Scientist: The target is Suppressor of fused protein (SUFU) from Gimesia panareensis: MAFPNTTLVPSGGQILAHIFENRHTGLARGLFWSISIKFEPISYGGDEYTCSMMCEWIPWRLRNWLELDGRRLSVDYGEEGIESSFYLTEHDIGTHTELALRHQSENLFETQVKMVVDFYGFHNGDENPQMQIDATVALPFLGVLVIPDNLFPKPTTEQELRDVAADFIDLTSFRSSEPWRTHGSIFPPKF

The starting minibinder is: MEEKYEELIEIQKHTRIKEAIEALEELLKELDKDDPVYKEVEEIYQDMIENYEDLSAISLSTKLSKVHDLIEEYMKRQEEENQ

Co-folded model of the target and the binder:
């Protein structure tokens, strides 16, 4: 341990999935899962800092969200396209991530994560200190997000959104779509 | 322009968020500030800076997809003006 000698205490987070494509980078349309954990603020040098972690672009092919139960991964950064990061004033990469999910009740999953973070530039010195995260927290699965502006052709109706989602998920396992923030739609889990 | 655009695409593919934002800053320097595309791209950039802590690889990719569409439109117009 090279950085703050402070145990991170999970305070929240979420599990999401995204139906996403990017013609500019060559990413084919797919279903991608993301897991985020927020931690209680930490004290360092007389100041408090918020911090969080994410594991993104997880290419699990699950049609029913209850299939998250028992899913595991163990990857280096970028393996299978999976990218992990930790935020503490900057977004630093998680060089290795292990994750395991277990369904607790309703839409909650016990989430176990271990991550090695390389603090590449948040430092006063020449060295990149590393931190190991070991956390367990119950996280809600919030649903499958569709952002029409990222899809070609762009879906413009509820039926078109359902058609896009039906290629990837079993809609009977989800509730009707709802607005998500300013320009997206989410299919929340049915439980 | 083309060089900076290609650089942004490559950084975005497996992106460290800080590097992607820095590449976008360099791209903005090459846009004609009087072109409407400049304002749209600059607004996306400012939103990223204001919400920096909340950026994720997916949200960055979502925002940059809009930037890429705008830059392709801009470059197409520039090519047509040079014919």
């Amino acid at each position: 341990m090279a950085f703050p000698n402070t145990t991170l205490v999970p305070s929240g987070g979420q599990i999401l999935a995204h139906i996403f494509e990017n013609r500019h980078t060559g990413l084919a349309r797919g279903l991608f899962w993301s897991i985020s954990i927020k931690f209680e603020p930490i004290s360092y040098g007389g100041d408090e800092y918020t911090c969080s972690m994410m594991c993104e672009w997880i290419p699990w092919r699950l049609r029913n969200w209850l299939e998250l139960d028992g899913r595991r991964l163990s990857v280096d950064y970028g393996e299978e396209g999976i990218e992990s990061s930790f935020y503490l004033t900057e977004h630093d990469i998680g060089t290795h991530t292990e994750l395991a999910l277990r369904h607790q009740s309703e839409n909650l999953f016990e989430t176990q994560v271990k991550m090695v973070v390389d603090f590449y530039g948040f430092h006063n010195g020449d060295e990149n200190p590393q931190m190991q995260i070991d956390a367990t927290v119950a996280l809600p699965f919030l649903g499958v997000l569709v952002i029409p502006d990222n899809l070609f052709p762009k879906p413009t109706t509820e039926q078109e959104l359902r058609d896009v989602a039906a290629d990837f998920i079993d809609l009977t396992s989800f509730r009707s779509s709802e607005p998500w923030r300013t320009h997206g739609s989410i299919f929340p889990p049915k439980f | 322009m083309e060089e900076k655009y290609e650089e942004l695409i490559e950084i975005q593919k497996h992106t460290r968020i800080k590097e992607a934002i820095e590449a976008l800053e360099e791209l903005l320097k090459e846009l004609d500030k009087d072109d409407p595309v400049y304002k749209e791209v600059e607004e996306i950039y400012q939103d990223m800076i204001e919400n920096y802590e909340d950026l994720s690889a997916i949200s960055l990719s979502t925002k940059l997809s809009k930037v890429h569409d705008l830059i392709e439109e801009y470059m197409k117009r520039q090519e047509e003006e040079n014919q």

Colleague: Every structure and outcome here is a computed prediction, untested by experiment.

Scientist: What happens in the first round, with the binder edits I9->Q, L55->T and A57->E?

Colleague: The design ranks worse than the start, which remains the running best. Binder Q9 trades contact with target T25 for a hydrogen bond to target H24's backbone, and loop position 55 stays peripheral. In helix 4, E57 brings a negative charge near target E83. Repulsion is a plausible cause, though that edit isn't isolated.

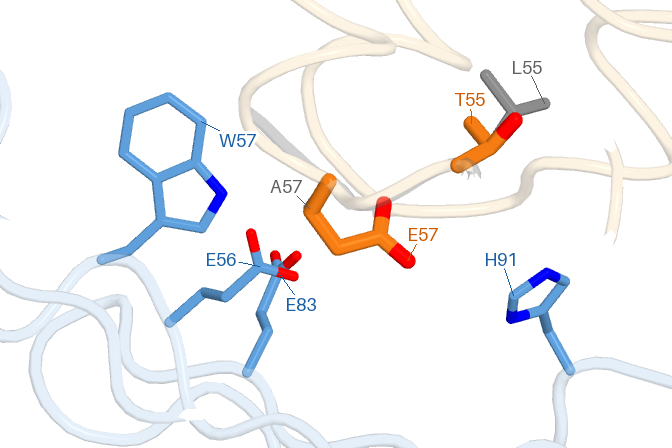
A57->E and L55->T, with old side chains gray, new ones orange, and target E56, W57, E83 and H91 blue. Here and below, any dashes link polar atoms that lie close in one sampled model; the text goes by what most predictions agree on, which may be fewer bonds.

Scientist: How about K18->H, Y52->H and K66->Y?

Colleague: A predicted loss, so they are dropped. The binder's loop residue Y52 rests against target Y87, E90 and H91 and hydrogen-bonds to E90. The smaller histidine keeps only the H91 contacts. Positions 18 and 66 have little contact to lose, which points toward the tyrosine.

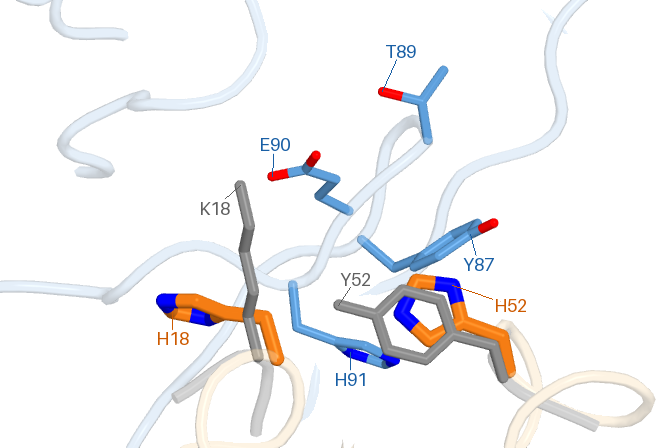
Y52->H and K18->H beside target Y87, E90 and H91.

Scientist: And E53->I, L55->F and K66->R?

Colleague: This is expected to be a weaker binder than the start. Isoleucine stays against target Y87 but cannot make E53's hydrogen bond to target T50, and neither F55 nor R66 finds a firm contact. Other contacts shift both ways, with binder S56 losing its bond to target E56, so the cause is uncertain.

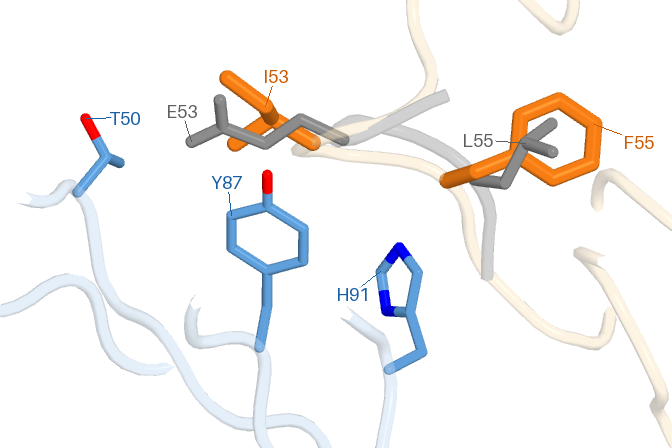
E53->I and L55->F with target T50, Y87 and H91.

Scientist: What do Y5->R, I9->A and D69->P do?

Colleague: They rank worse and are discarded. In helix 1, R5 only grazes target H24, as Y5 does, and alanine loses most of I9's contact with target T25. Binder positions 69 and 72 both lose salt bridges to target R23. Proline lacks a backbone amide hydrogen and may distort helix 4.

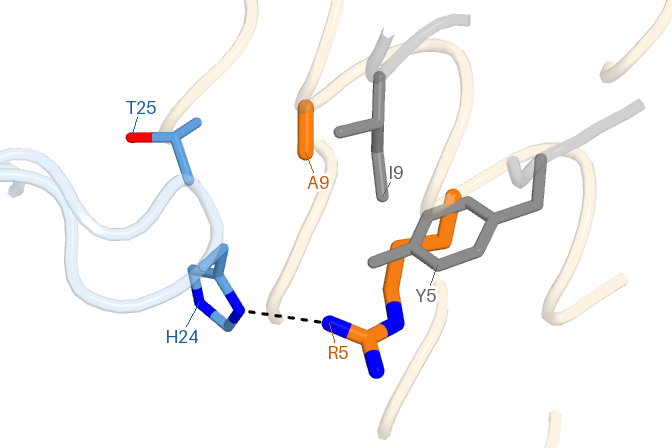
I9->A and Y5->R near target H24 and T25.

Scientist: Next, T15->S, I58->V and Q78->R?

Colleague: The ranking is about level, so the start stays. Binder S15 gains a hydrogen bond to target E83. Valine preserves position 58's contacts with target H18 and W57 and its backbone bond to target E56, so a slightly smaller hydrophobic residue seems adequate. Position 78 makes no lasting contact either way.

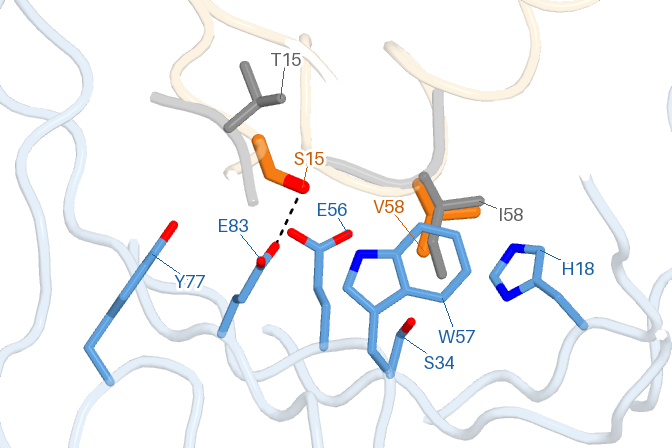
I58->V and T15->S with target H18, E56, W57 and E83.

Scientist: What about K18->R, A57->S and D69->T?

Colleague: No clear change is predicted, and none is kept. Binder R18 forms a salt bridge with target E90, and the S57 hydroxyl brings hydrogen bonds to target W57 and E83. However, T69 gives up the links to target R23 and H24, and binder T62 loses its bond to target N150. These changes may offset one another, or each may matter little.

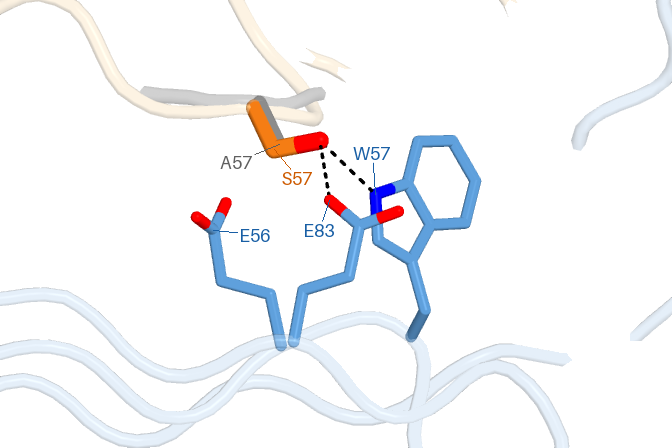
A57->S beside target E56, W57 and E83.

Scientist: How do I17->M, S61->E and S65->G fare?

Colleague: They rank alongside the start, which remains the running best. Methionine lies against target H91 as isoleucine does. Binder E61 keeps contact with target F20 and W57 and adds a hydrogen bond to target N22, while G65 hardly meets the target. The extra bond brings no evident benefit in this combination.

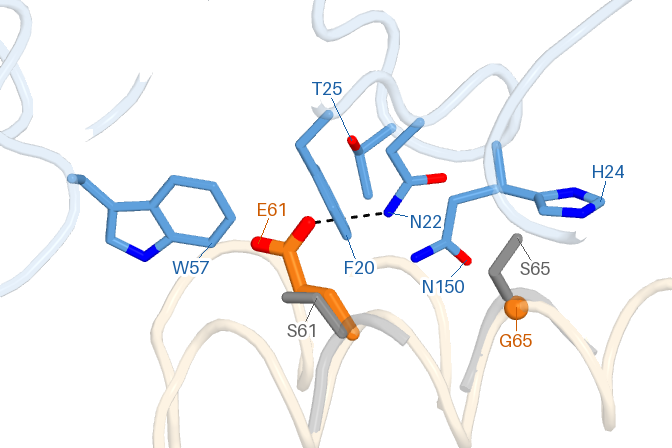
S61->E and S65->G near target F20, N22, H24 and W57.

Scientist: And I17->V, E53->A and I58->Y?

Colleague: Predicted binding is about the same, so nothing carries forward. The larger Y58 additionally reaches target F20, L145 and I147, A53 loses the bond to target T50, and V17 still meets target H91. Broader hydrophobic contact might compensate for the lost bond.

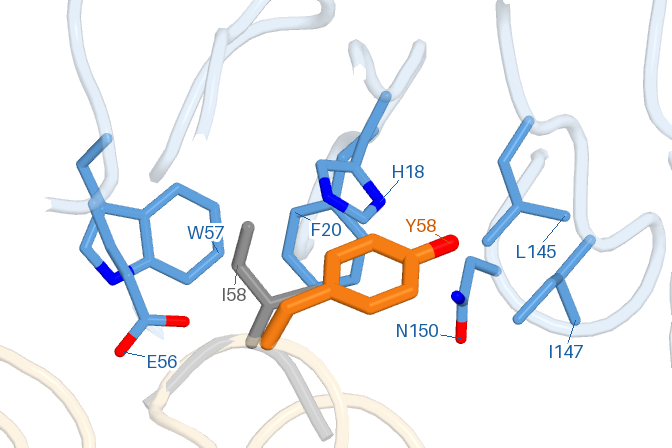
I58->Y among target H18, F20, W57, L145 and I147.

Scientist: What does D69->T do alone?

Colleague: It leaves the ranking essentially unchanged, and D69 stays. Threonine loses the salt bridge to target R23 and the hydrogen bond to target H24, so these appear dispensable. The earlier proline round's loss probably involves the backbone or its accompanying edits.

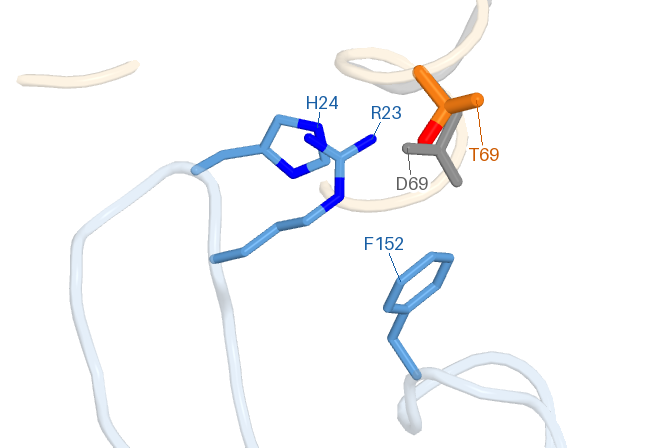
D69->T beside target R23 and H24.

Scientist: What about I17->R?

Colleague: That gives a predicted gain and becomes the running best. In helix 2, arginine lies against target H91 just as isoleucine does. The new bonds are elsewhere: binder Y5 and Q12 hydrogen-bond to target H24 and N22 respectively, and binder K18 forms a salt bridge with target E90. A positive charge may suit the neighborhood of target E56, but arginine's direct contact doesn't explain the gain.

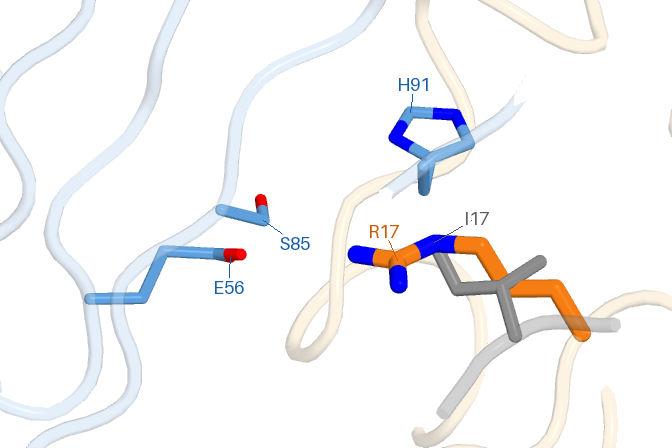
I17->R with target E56, S85 and H91.

Scientist: With R17 in place, what does A57->V do?

Colleague: The design is expected to be a weaker binder, so alanine stays. Valine keeps the backbone bond to target E56 and now presses against that residue too. Binder R17 gains a bond to target S85, while K18 loses some contact with target E90. A branched, nonpolar side chain may fit poorly beside the acidic E56.

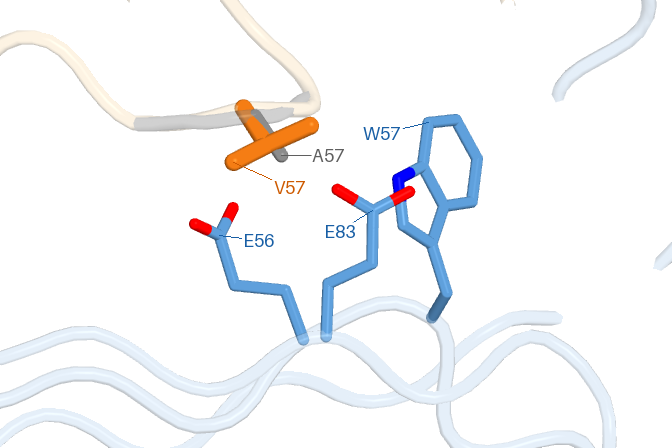
A57->V beside target E56, W57 and E83.

Scientist: And R17->L?

Colleague: It ranks worse, so arginine is retained. Leucine still touches target H91, but binder K18 again loosens against target E90. Since every residue tried at 17 reaches H91, arginine's advantage plausibly comes from its charged, polar tip.

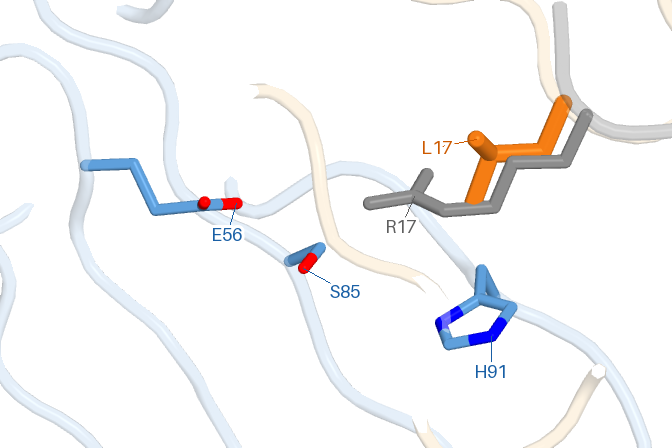
R17->L with target E56, S85 and H91.

Scientist: How does E72->L compare?

Colleague: It roughly ties the running best and isn't adopted. Leucine gives up this helix 4 position's salt bridge to target R23 and merely brushes target H24. As with binder D69, losing one bridge to R23 seems to cost little.

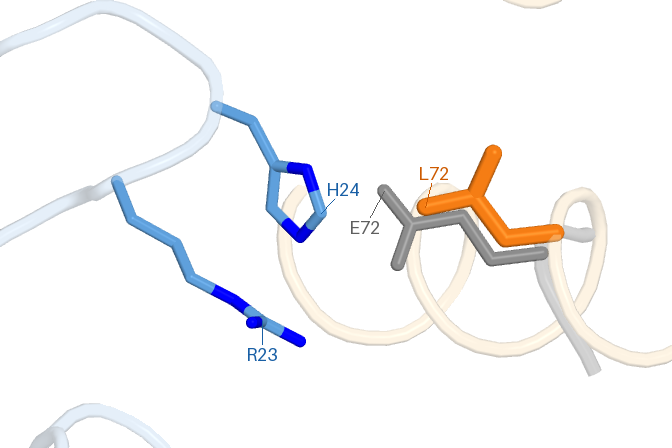
E72->L near target R23 and H24.

Scientist: What follows from Y52->Q, E53->R and T62->V?

Colleague: A predicted loss, and all are dropped. Glutamine surrenders most of Y52's contact with target Y87, E90 and H91. In the running best, binder E53 forms a salt bridge with target K38 and hydrogen-bonds to target T50 and S52. Arginine loses those and puts a positive charge beside K38. V62 adds contact with target F20, so the loop edits are the likelier causes.

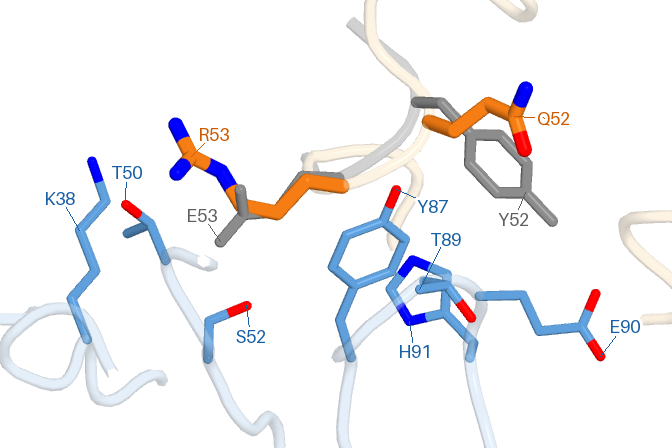
E53->R and Y52->Q with target K38, T50, Y87, E90 and H91.

Scientist: What about A57->S, S61->N and T62->S?

Colleague: Together they rank better and join R17 in the running best. Binder S57 adds hydrogen bonds to target W57 and E83, N61 stays against target F20 and W57, and S62 exchanges contact with target I147 for hydrogen bonds to target N150. Binder K66 also gains a salt bridge to target D149. This polar network may explain the gain, but no single edit can take the credit, and S57 also appears in an earlier tie.

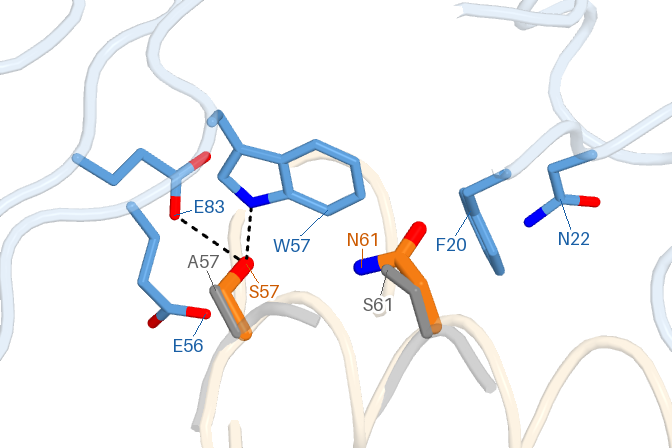
A57->S and S61->N near target F20, E56, W57 and E83.

Scientist: And S56->G?

Colleague: Neither a gain nor a loss is predicted, so serine stays. Without a side chain, this loop position loses most of its contact with target M54, while binder I58 trades contact with target F20 for target E56. The serine side chain seems to contribute little.

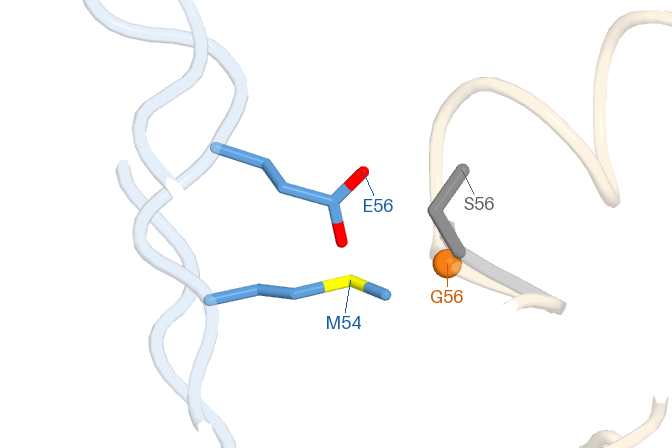
S56->G beside target M54 and E56.

Scientist: Which design is best overall?

Colleague: The one carrying I17->R, A57->S, S61->N and T62->S. It ranks far better than the start, and its interface is predicted with confidence: MEEKYEELIEIQKHTRRKEAIEALEELLKELDKDDPVYKEVEEIYQDMIENYEDLSSISLNSKLSKVHDLIEEYMKRQEEENQ

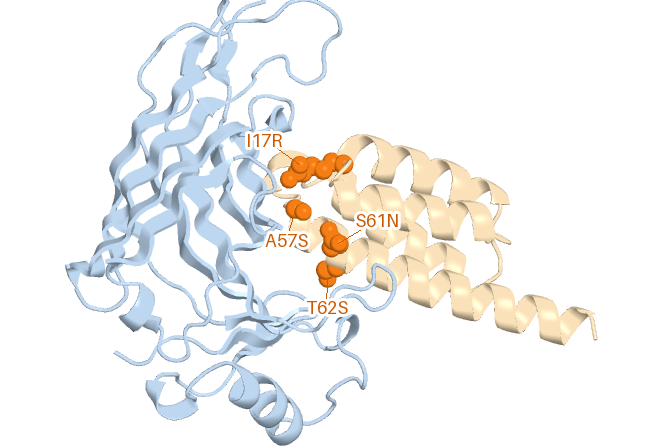
The final complex, with the target pale blue, the binder pale orange and side chains that differ from the start as orange spheres.

Scientist: So what does this target want from a binder?

Colleague: The predictions favor arginine at binder position 17, against target H91. In the loop, they favor Y52 against target Y87, E90 and H91, and an acidic residue at 53 facing target K38, although that evidence comes from combined edits and one combination tolerates A53.

In helix 4, they favor a hydrophobic residue at 58, of flexible size, against target H18 and W57, flanked by the small polar set S57, N61 and S62, which reaches target E83, F20 and N150 respectively. The salt bridges from binder 69 and 72 each look optional.

They argue most directly against leucine at 17 and valine at 57. Less certainly, they also argue against like charges near target E83 or K38, removing binder Y52, and proline at 69.